The target is an ArsR-family transcriptional regulator from Phascolarctobacterium, possibly a single domain of the full protein. The site spans two helical stretches, the loop between one of them and a strand, and the neighbouring strands. The binder is an antibody Fv.

Target sequence: MTHIHNHALPFPGKDDEKYIQPMADIFKVLSDPTRIRILSLLAHEEMCVTCIADSLGMTHSAISHQLRLLRATNLVKFTKDGKEVIYSLDDSHVLSLFDQALDHVKHKVLQC

Starting Fv: VH: EVQLQQSGPELVKPGASVKVSCKASGYTFTNYSAYWVKQNHGESLEWIAYIMRNQGFTFYNQKFQGKATVTLDKSSSTAFMHLNSLTSEDSAVYYCARPRNGKEFWGQGTLVTVSA VL: QAVVTQESALTTSPGETVTLTCRSSTGAIDFFVYTNWVQEKPDHLFSGLIGVGNKRLPGVPARFSGSLTGDKAVLTITGAQTEDEAIYFCALRLIGQRVFGGGTKLTVL

Computed backbone of the complex, before any changes:
């Protein structure tokens, strides 16, 4: 009986590193509580740097630094609205990732 | 100052549809995200839907799925809400609201009356 | 789904401190559920008071403050004034949705 190729799990190789390293970078950026709080705010509404800073009780420069790290990994984006720079989650995948992580924590961590 | 201007009152028969508009106006106002709220008999508030412009997301309250459809025309900074298959239970004041930079701007409300 | 509960009515006097509360039917308000407070004055005049992070919105008098205690959100008016007579709505902000409470009618005598 012949085995069916290409219906099994993909084999690891150097092409897999084009996904693994960017995924690892995303989780490394997400491992910070301040960046999680920023993402939580942006999951609820678009905000400028000043509004994010005021909401978290932090300086404008500290929040700008965190947003730069989040943007470098495509977790957030911005648009200009007149003289304002408005941040948001980059796309629906970022929202889904955040929501699934929160759901897991609620199920596994808080039900004991 | 940003103003949200909604379309005028609607008097319609059961089974009809209505389309409520909500136009943002103000000096530098070129971006627009919005949510819609139903006020029953001047008392309770129910959110209907939330449209996030930059992400292209629309979220619906499950109670209003199939009843309401919201869209955004970016060129005119106008949000729309379409209500279909109207019944007397849909008679209410409908508001658009926009959160921006920690402020919430509310439209003046649109009265929808469904009467046989 | 979640139901947000508020006092139906409260009465206070000018100069007094009053607190309005907001609870979820599903228990404690989780720390990724944010709250808003909105004021409705006569003739359907809606104004935001307290936004994300319990921050007072620009232009809101300093006597208004918001807080979150594990199982409830609280709006405090320190030194109530007669113009504070209004209906106050709490909204819980879930990702992509909002759940409004029934509103608290505040009377200032």
């Amino acid at each position: 009986m012949t085995h069916i190729h290409n219906h099994a799990l993909p084999f690891p190789g150097k092409d897999d590193e084009k996904y693994i390293q960017p995924m690892a970078d995303i989780f490394k950026v997400l491992s910070d509580p301040t960046r999680i709080r920023i993402l939580s705010l942006l999951a609820h509404e678009e905000m400028c740097v000043t509004c994010i800073a005021d909401s978290l009780g932090m300086t404008h420069s500290a929040i700008s630094h965190q947003l730069r790290l989040l943007r470098a990994t495509n977790l957030v984006k911005f648009t200009k609205d007149g003289k304002e720079v408005i941040y948001s989650l980059d796309d629906s995948h970022v929202l889904s990732l955040f929501d699934q992580a929160l759901d897991h924590v609620k199920h596994k961590v808080l039900q004991c | 100052e940003v103003q949200l201007q909604q379309s005028g009152p609607e008097l319609v028969k059961p089974g009809a549809s209505v389309k409520v508009s909500c136009k943002a106006s103000g000096y530098t106002f070129t971006n627009y995200s919005a949510y819609w709220v139903k006020q029953n008999h001047g008392e309770s508030l129910e959110w209907i839907a939330y449209i996030m412009r930059n992400q292209g997301f629309t979220f619906y309250n499950q109670k209003f799925q199939g009843k309401a459809t919201v869209t955004l025309d970016k060129s005119s900074s106008t949000a729309f809400m379409h209500l279909n298959s109207l019944t007397s239970e849909d008679s209410a004041v409908y508001y658009c609201a926009r959160p921006r930079n920690g402020k919430e701007f509310w439209g003046q409300g649109t009265l929808v009356t469904v009467s046989a | 789904q979640a139901v947000v509960t508020q006092e139906s009515a409260l009465t206070t006097s000018p100069g007094e401190t009053v607190t309005l509360t907001c609870r979820s039917s599903t228990g404690a308000i989780d720390f990724f559920v944010y709250t808003n407070w909105v004021q409705e004055k006569p003739d359907h005049l809606f104004s935001g008071l307290i936004g994300v992070g319990n921050k007072r919105l620009p232009g809101v008098p300093a006597r208004f403050s918001g807080s979150l205690t594990g199982d409830k959100a609280v709006l405090t008016i320190t030194g109530a004034q007669t113009e504070d007579e209004a209906i106050y709505f709490c909204a819980l902000r879930l990702i992509g949705q909002r759940v409004f409470g029934g509103g608290t009618k505040l009377t200032v005598l």

Binder residues carry the prefix H: (heavy) or L: (light) and are numbered sequentially along each chain, while target residues have no prefix. All structures and binding outcomes are computational estimates, and none has been measured. Each round modifies the incumbent, the best design up to that point.

Round 1 introduces H:T28N, H:P99R and L:G96R, and computed binding goes up. H:Pro99 only grazes Glu45 and L:Gly96 has no stable partner, whereas the arginines form salt bridges with Glu45 and Asp99, respectively. H:Asn28 makes no lasting contact, and H:Asn101 trades a hydrogen bond to Glu84 for packing against Ile86. Charge complementarity is a plausible explanation, though no replacement is tested alone. This design becomes the incumbent.

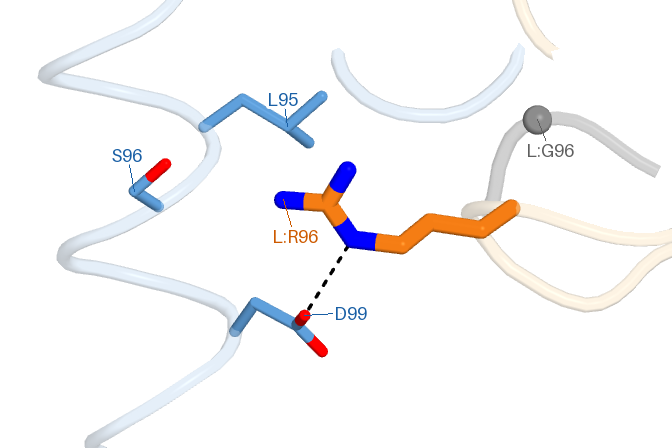
L:G96R near Leu95, Ser96 and Asp99, with the old side chain gray, the new one orange and target residues blue. These views use one predicted model apiece and draw its polar contacts as dashes; the text follows the consensus of the predictions, so the two can differ.

Round 2 adds H:Y32S and H:Q55A, and the predicted effect is positive. H:Tyr32 gives up only a marginal contact with Asp81. In CDR-H2, the hydrogen bond from H:Gln55 to the Leu89 backbone gives way to one from the H:Ala55 backbone to Glu46, and H:Met52 comes to rest against Glu45. The smaller side chain may let this loop settle closer. Both replacements are kept.

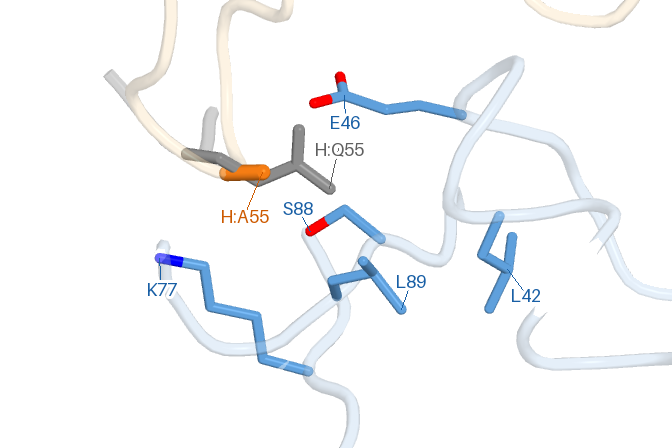
H:Q55A with Glu46, Lys77 and Leu89.

In round 3, H:A55R and L:F31Q produce a large predicted loss. H:Arg55 lies against the like-charged Lys77, and both its position and H:Asn54 lose a hydrogen bond to Glu46. L:Gln31 does not maintain the packing of L:Phe31 against Arg37 and Ser40, and L:Phe32 leaves Phe98. Either replacement could be responsible, and neither is retained.

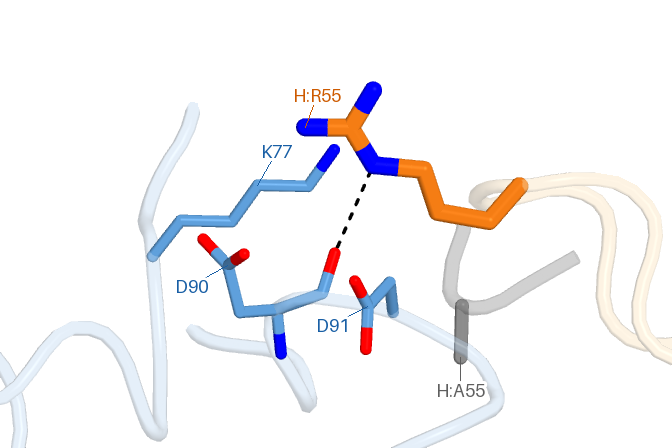
H:A55R near Lys77, Asp90 and Asp91, with the old binder laid onto the new pose.

Round 4 combines H:N54D with H:F57N, and computed binding goes down. H:Asn54 hydrogen-bonds to Glu46 and Lys77, but the aspartate scarcely reaches either, perhaps because Glu46 repels it. H:Phe57 covers Leu89, Ser92 and Leu95, a largely nonpolar patch that the small, polar asparagine leaves vacant. The incumbent stands.

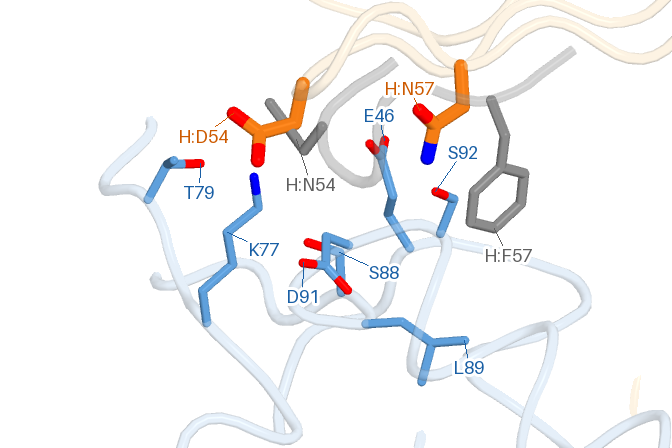
H:N54D and H:F57N with Glu46, Lys77, Leu89 and Ser92.

The round 5 set, H:M52A, H:N101V and L:R93K, is predicted to be damaging. Alanine surrenders nearly all the packing of H:Met52 along His44, Glu45 and Glu46. H:Val101 touches Glu84 but lacks the asparagine's hydrogen bond to the Cys48 backbone. L:Lys93 keeps the salt bridge to Glu45 while contacting His44 less fully. All three loosen the hold on this target loop, which may explain the result, and the set is discarded.

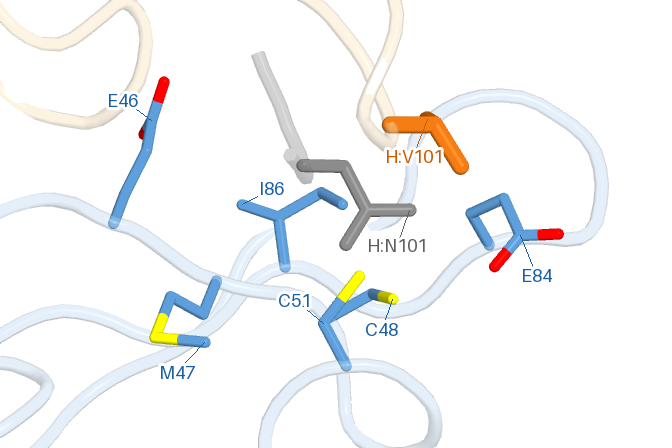
H:N101V with Cys48, Glu84 and Ile86.

Round 6 tests H:R99T, L:K55S and L:R96T, with little change in computed binding. The threonines remove the salt bridges to Glu45 and Asp99, L:Arg93 also parts from Glu45, and L:Ser55 loses the lysine's contact with Asp54. The contacts do not explain why this costs so little, and the result cautions against crediting round 1 to its salt bridges alone. The incumbent is unchanged.

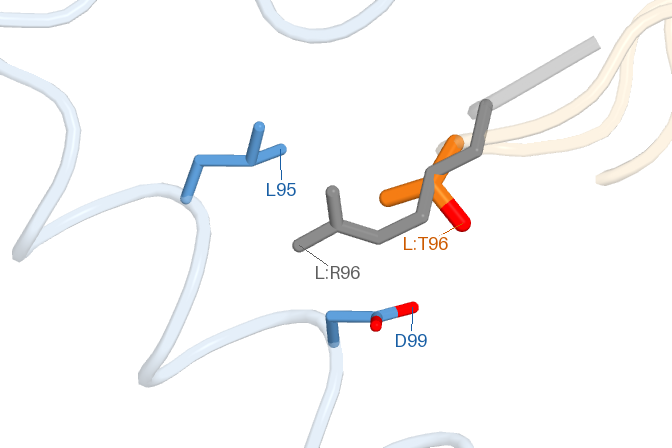
L:R96T beside Leu95 and Asp99.

In round 7, the predicted effect of H:N28D and L:G53V is neutral. H:Asp28 only brushes Asp81. L:Val53 reaches Ser55 more fully than glycine does, while L:Lys55 leaves Asp54. These peripheral changes appear to matter little and are not adopted.

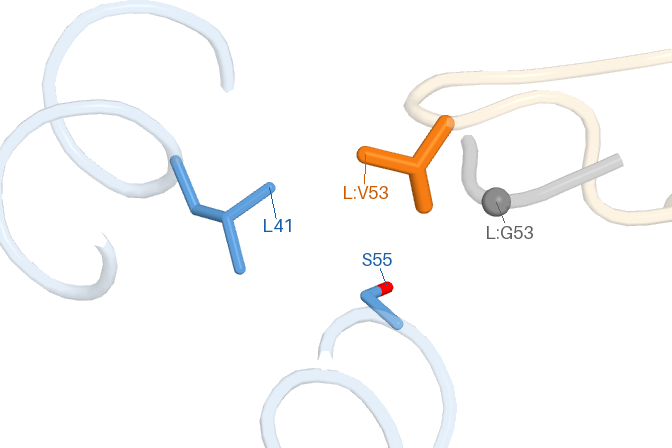
L:G53V near Leu41 and Ser55.

Round 8 brings H:N54M and H:N101S, for a predicted gain. H:Met54 gives up the asparagine's hydrogen bonds to Glu46 but still contacts it, keeps the backbone bond to Lys77, and extends across Phe78, Thr79, Ile86 and Ser88. A flexible hydrophobic side chain seems well suited to this strand surface. H:Ser101 makes only glancing contacts where asparagine engaged Cys48 and Ile86, so the methionine is the likelier contributor. The pair enters the incumbent.

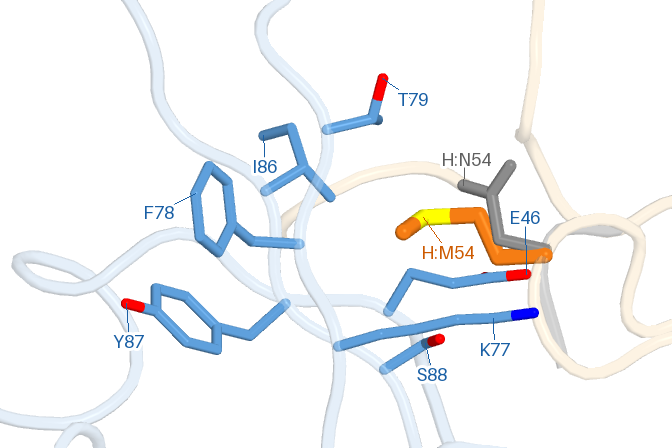
H:N54M with Glu46, Phe78, Thr79, Ile86 and Ser88.

With L:F31R and L:K55T in round 9, the predicted effect is negative. L:Arg31 puts a positive charge beside Arg37 in place of the aromatic packing, and neighbouring L:Phe32 loses Ser40 and Phe98. L:Thr55 retains only faint contact with Asp54 and Ser55. Because shortening L:Lys55 is tolerated in round 6, position L:31 is the stronger suspect. Both replacements are dropped.

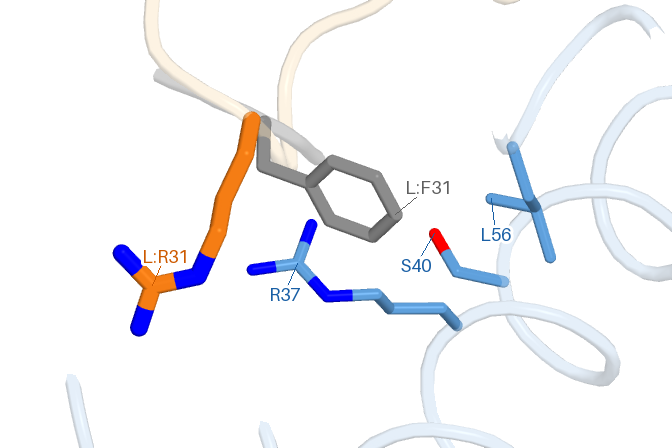
L:F31R with Arg37, Ser40 and Leu56.

Round 10 makes H:G102L, L:R93W and L:I95L, which together are predicted to be advantageous. H:Leu102 preserves the glycine's backbone hydrogen bond to Glu45 and adds packing against Met47 and Cys51. L:Trp93 stays against His44 and keeps its own backbone bond there, losing the arginine's side-chain bond. L:Leu95 remains on Phe98 and shifts from Leu95 to Asp99. Greater nonpolar coverage may underlie the gain, and all three are carried forward.

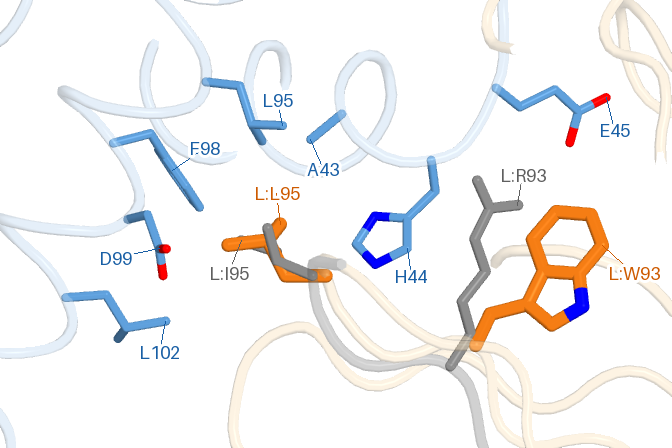
L:I95L and L:R93W with His44, Leu95, Phe98 and Asp99.

In round 11, H:N31T and H:M52Q leave computed binding about level. H:Thr31 loosens the asparagine's contact with Thr79. H:Gln52 lies against Glu46 instead of His44 and Glu45. Set beside the alanine of round 5, this suggests that reach matters more than hydrophobicity at H:52. The incumbent remains.

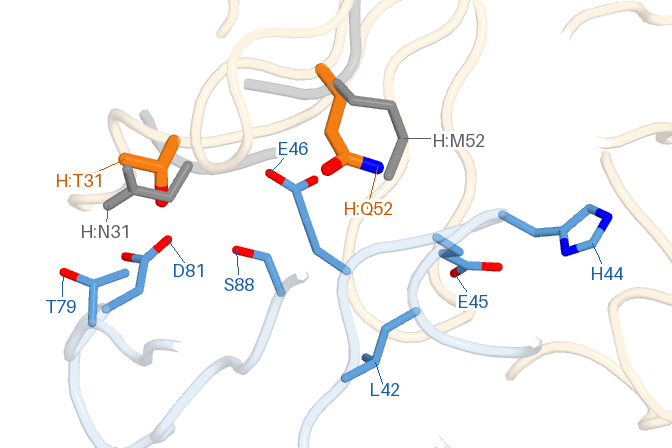
H:M52Q and H:N31T with His44, Glu45, Glu46 and Thr79.

Round 12 pairs L:L95R with L:R98T and gives neither a predicted gain nor a loss. L:Arg95 keeps the Phe98 contact and forms salt bridges with Asp99 and Asp103. However, L:Thr98 lacks the arginine's hydrogen bond to the His44 backbone, and L:Phe32 loses its bond to His44 as H:Tyr50 gains one. These changes may offset one another, and the pair is set aside.

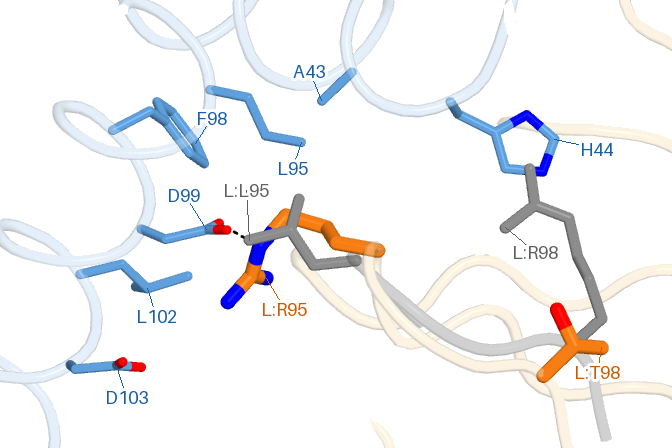
L:L95R and L:R98T with His44, Phe98, Asp99 and Asp103.

H:R99Q and L:F32L, in round 13, are predicted to be tolerated. H:Gln99 stays against Glu45, exchanging the salt bridge for a hydrogen bond to the His44 backbone. L:Leu32 covers Ser40, Phe98 and Leu102 as phenylalanine does, though without the backbone bond to His44. An aliphatic group apparently suffices here, but with no advantage the incumbent is retained.

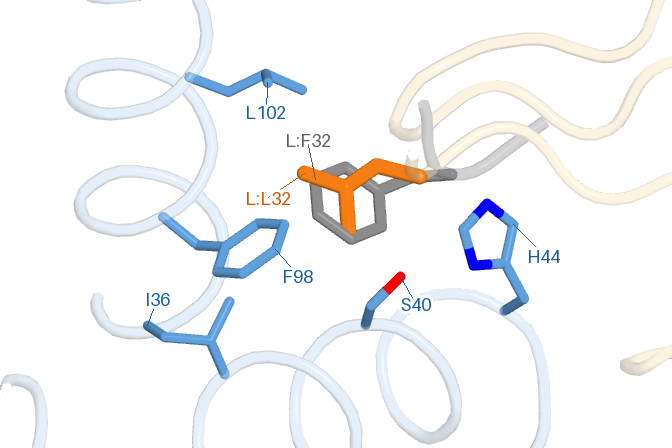
L:F32L with Ser40, His44, Phe98 and Leu102.

Round 14 applies H:S101F and L:F32E, and computed binding falls sharply. In the incumbent, H:Ser101 now hydrogen-bonds to Glu45, Glu46 and Cys48. Phenylalanine contacts Cys48, Glu84 and Ile86 but loses those bonds, and the H:Leu102 bond to Glu45 goes too. L:Glu32 pairs with Lys106 but abandons Ser40 and Phe98. Bulk at the target loop and charge on the hydrophobic helix face are both plausible causes, and the design is rejected.

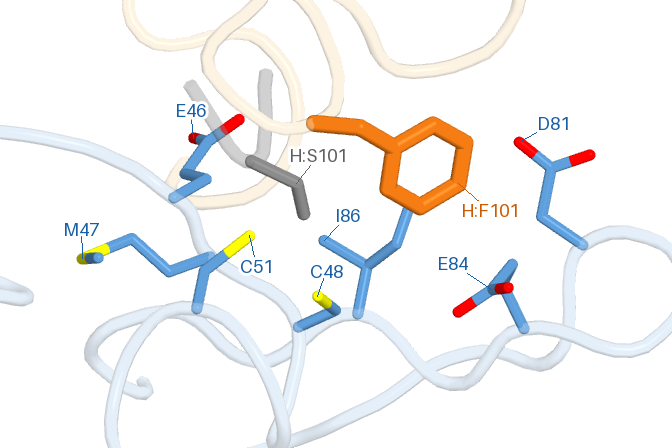
H:S101F with Glu46, Cys48, Glu84 and Ile86.

For H:M54L and H:S101N in round 15, the predicted effect is negligible. H:Leu54 keeps the packing against Glu46, Thr79 and Ile86, though not Phe78 or Ser88. H:Asn101 preserves the bonds to Glu46 and Cys48 and adds contact with Ile86. Since asparagine returns without evident cost, the round 8 gain probably reflects a hydrophobic residue at H:54. Neither replacement is adopted.

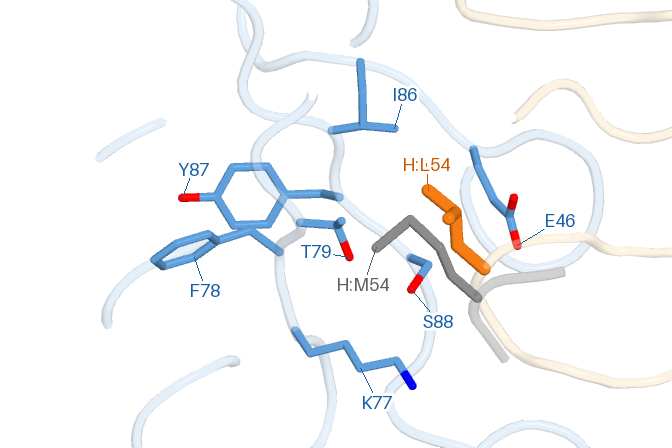
H:M54L with Glu46, Phe78, Thr79, Ile86 and Ser88.

The best design overall is that of round 10, which accumulates the replacements of rounds 1, 2, 8 and 10. Its computed binding is far better than that of the starting Fv, and its interface is modelled with moderate confidence.

Final Fv: VH: EVQLQQSGPELVKPGASVKVSCKASGYNFTNSSAYWVKQNHGESLEWIAYIMRMAGFTFYNQKFQGKATVTLDKSSSTAFMHLNSLTSEDSAVYYCARRRSLKEFWGQGTLVTVSA VL: QAVVTQESALTTSPGETVTLTCRSSTGAIDFFVYTNWVQEKPDHLFSGLIGVGNKRLPGVPARFSGSLTGDKAVLTITGAQTEDEAIYFCALWLLRQRVFGGGTKLTVL

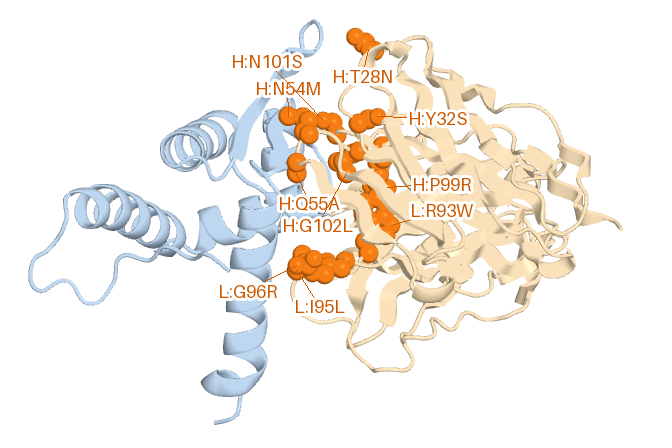
The final complex, with the target pale blue, the binder pale orange and side chains that differ from the start as orange spheres.

Although every replacement is tested in combination, the predictions favor a binder that grips the segment from His44 to Cys48 with hydrogen bonds, many involving backbone atoms, and flanks it with nonpolar packing. The grip is best served by serine or asparagine at H:101, a long side chain at H:52, alanine at H:55 and tryptophan at L:93 against His44. The preferred packing comes from methionine or leucine at H:54 over Thr79 and Ile86, leucine at H:102 against Met47 and Cys51, and phenylalanine or leucine at L:32 against Phe98 and Leu102, with phenylalanine kept at H:57 and L:31. Arginines facing Glu45 and Asp99 are compatible but appear dispensable. The predictions disfavor like charges beside Arg37, Lys77 or Glu46, valine or phenylalanine at H:101, and polar or charged residues in place of the phenylalanines that meet the helices.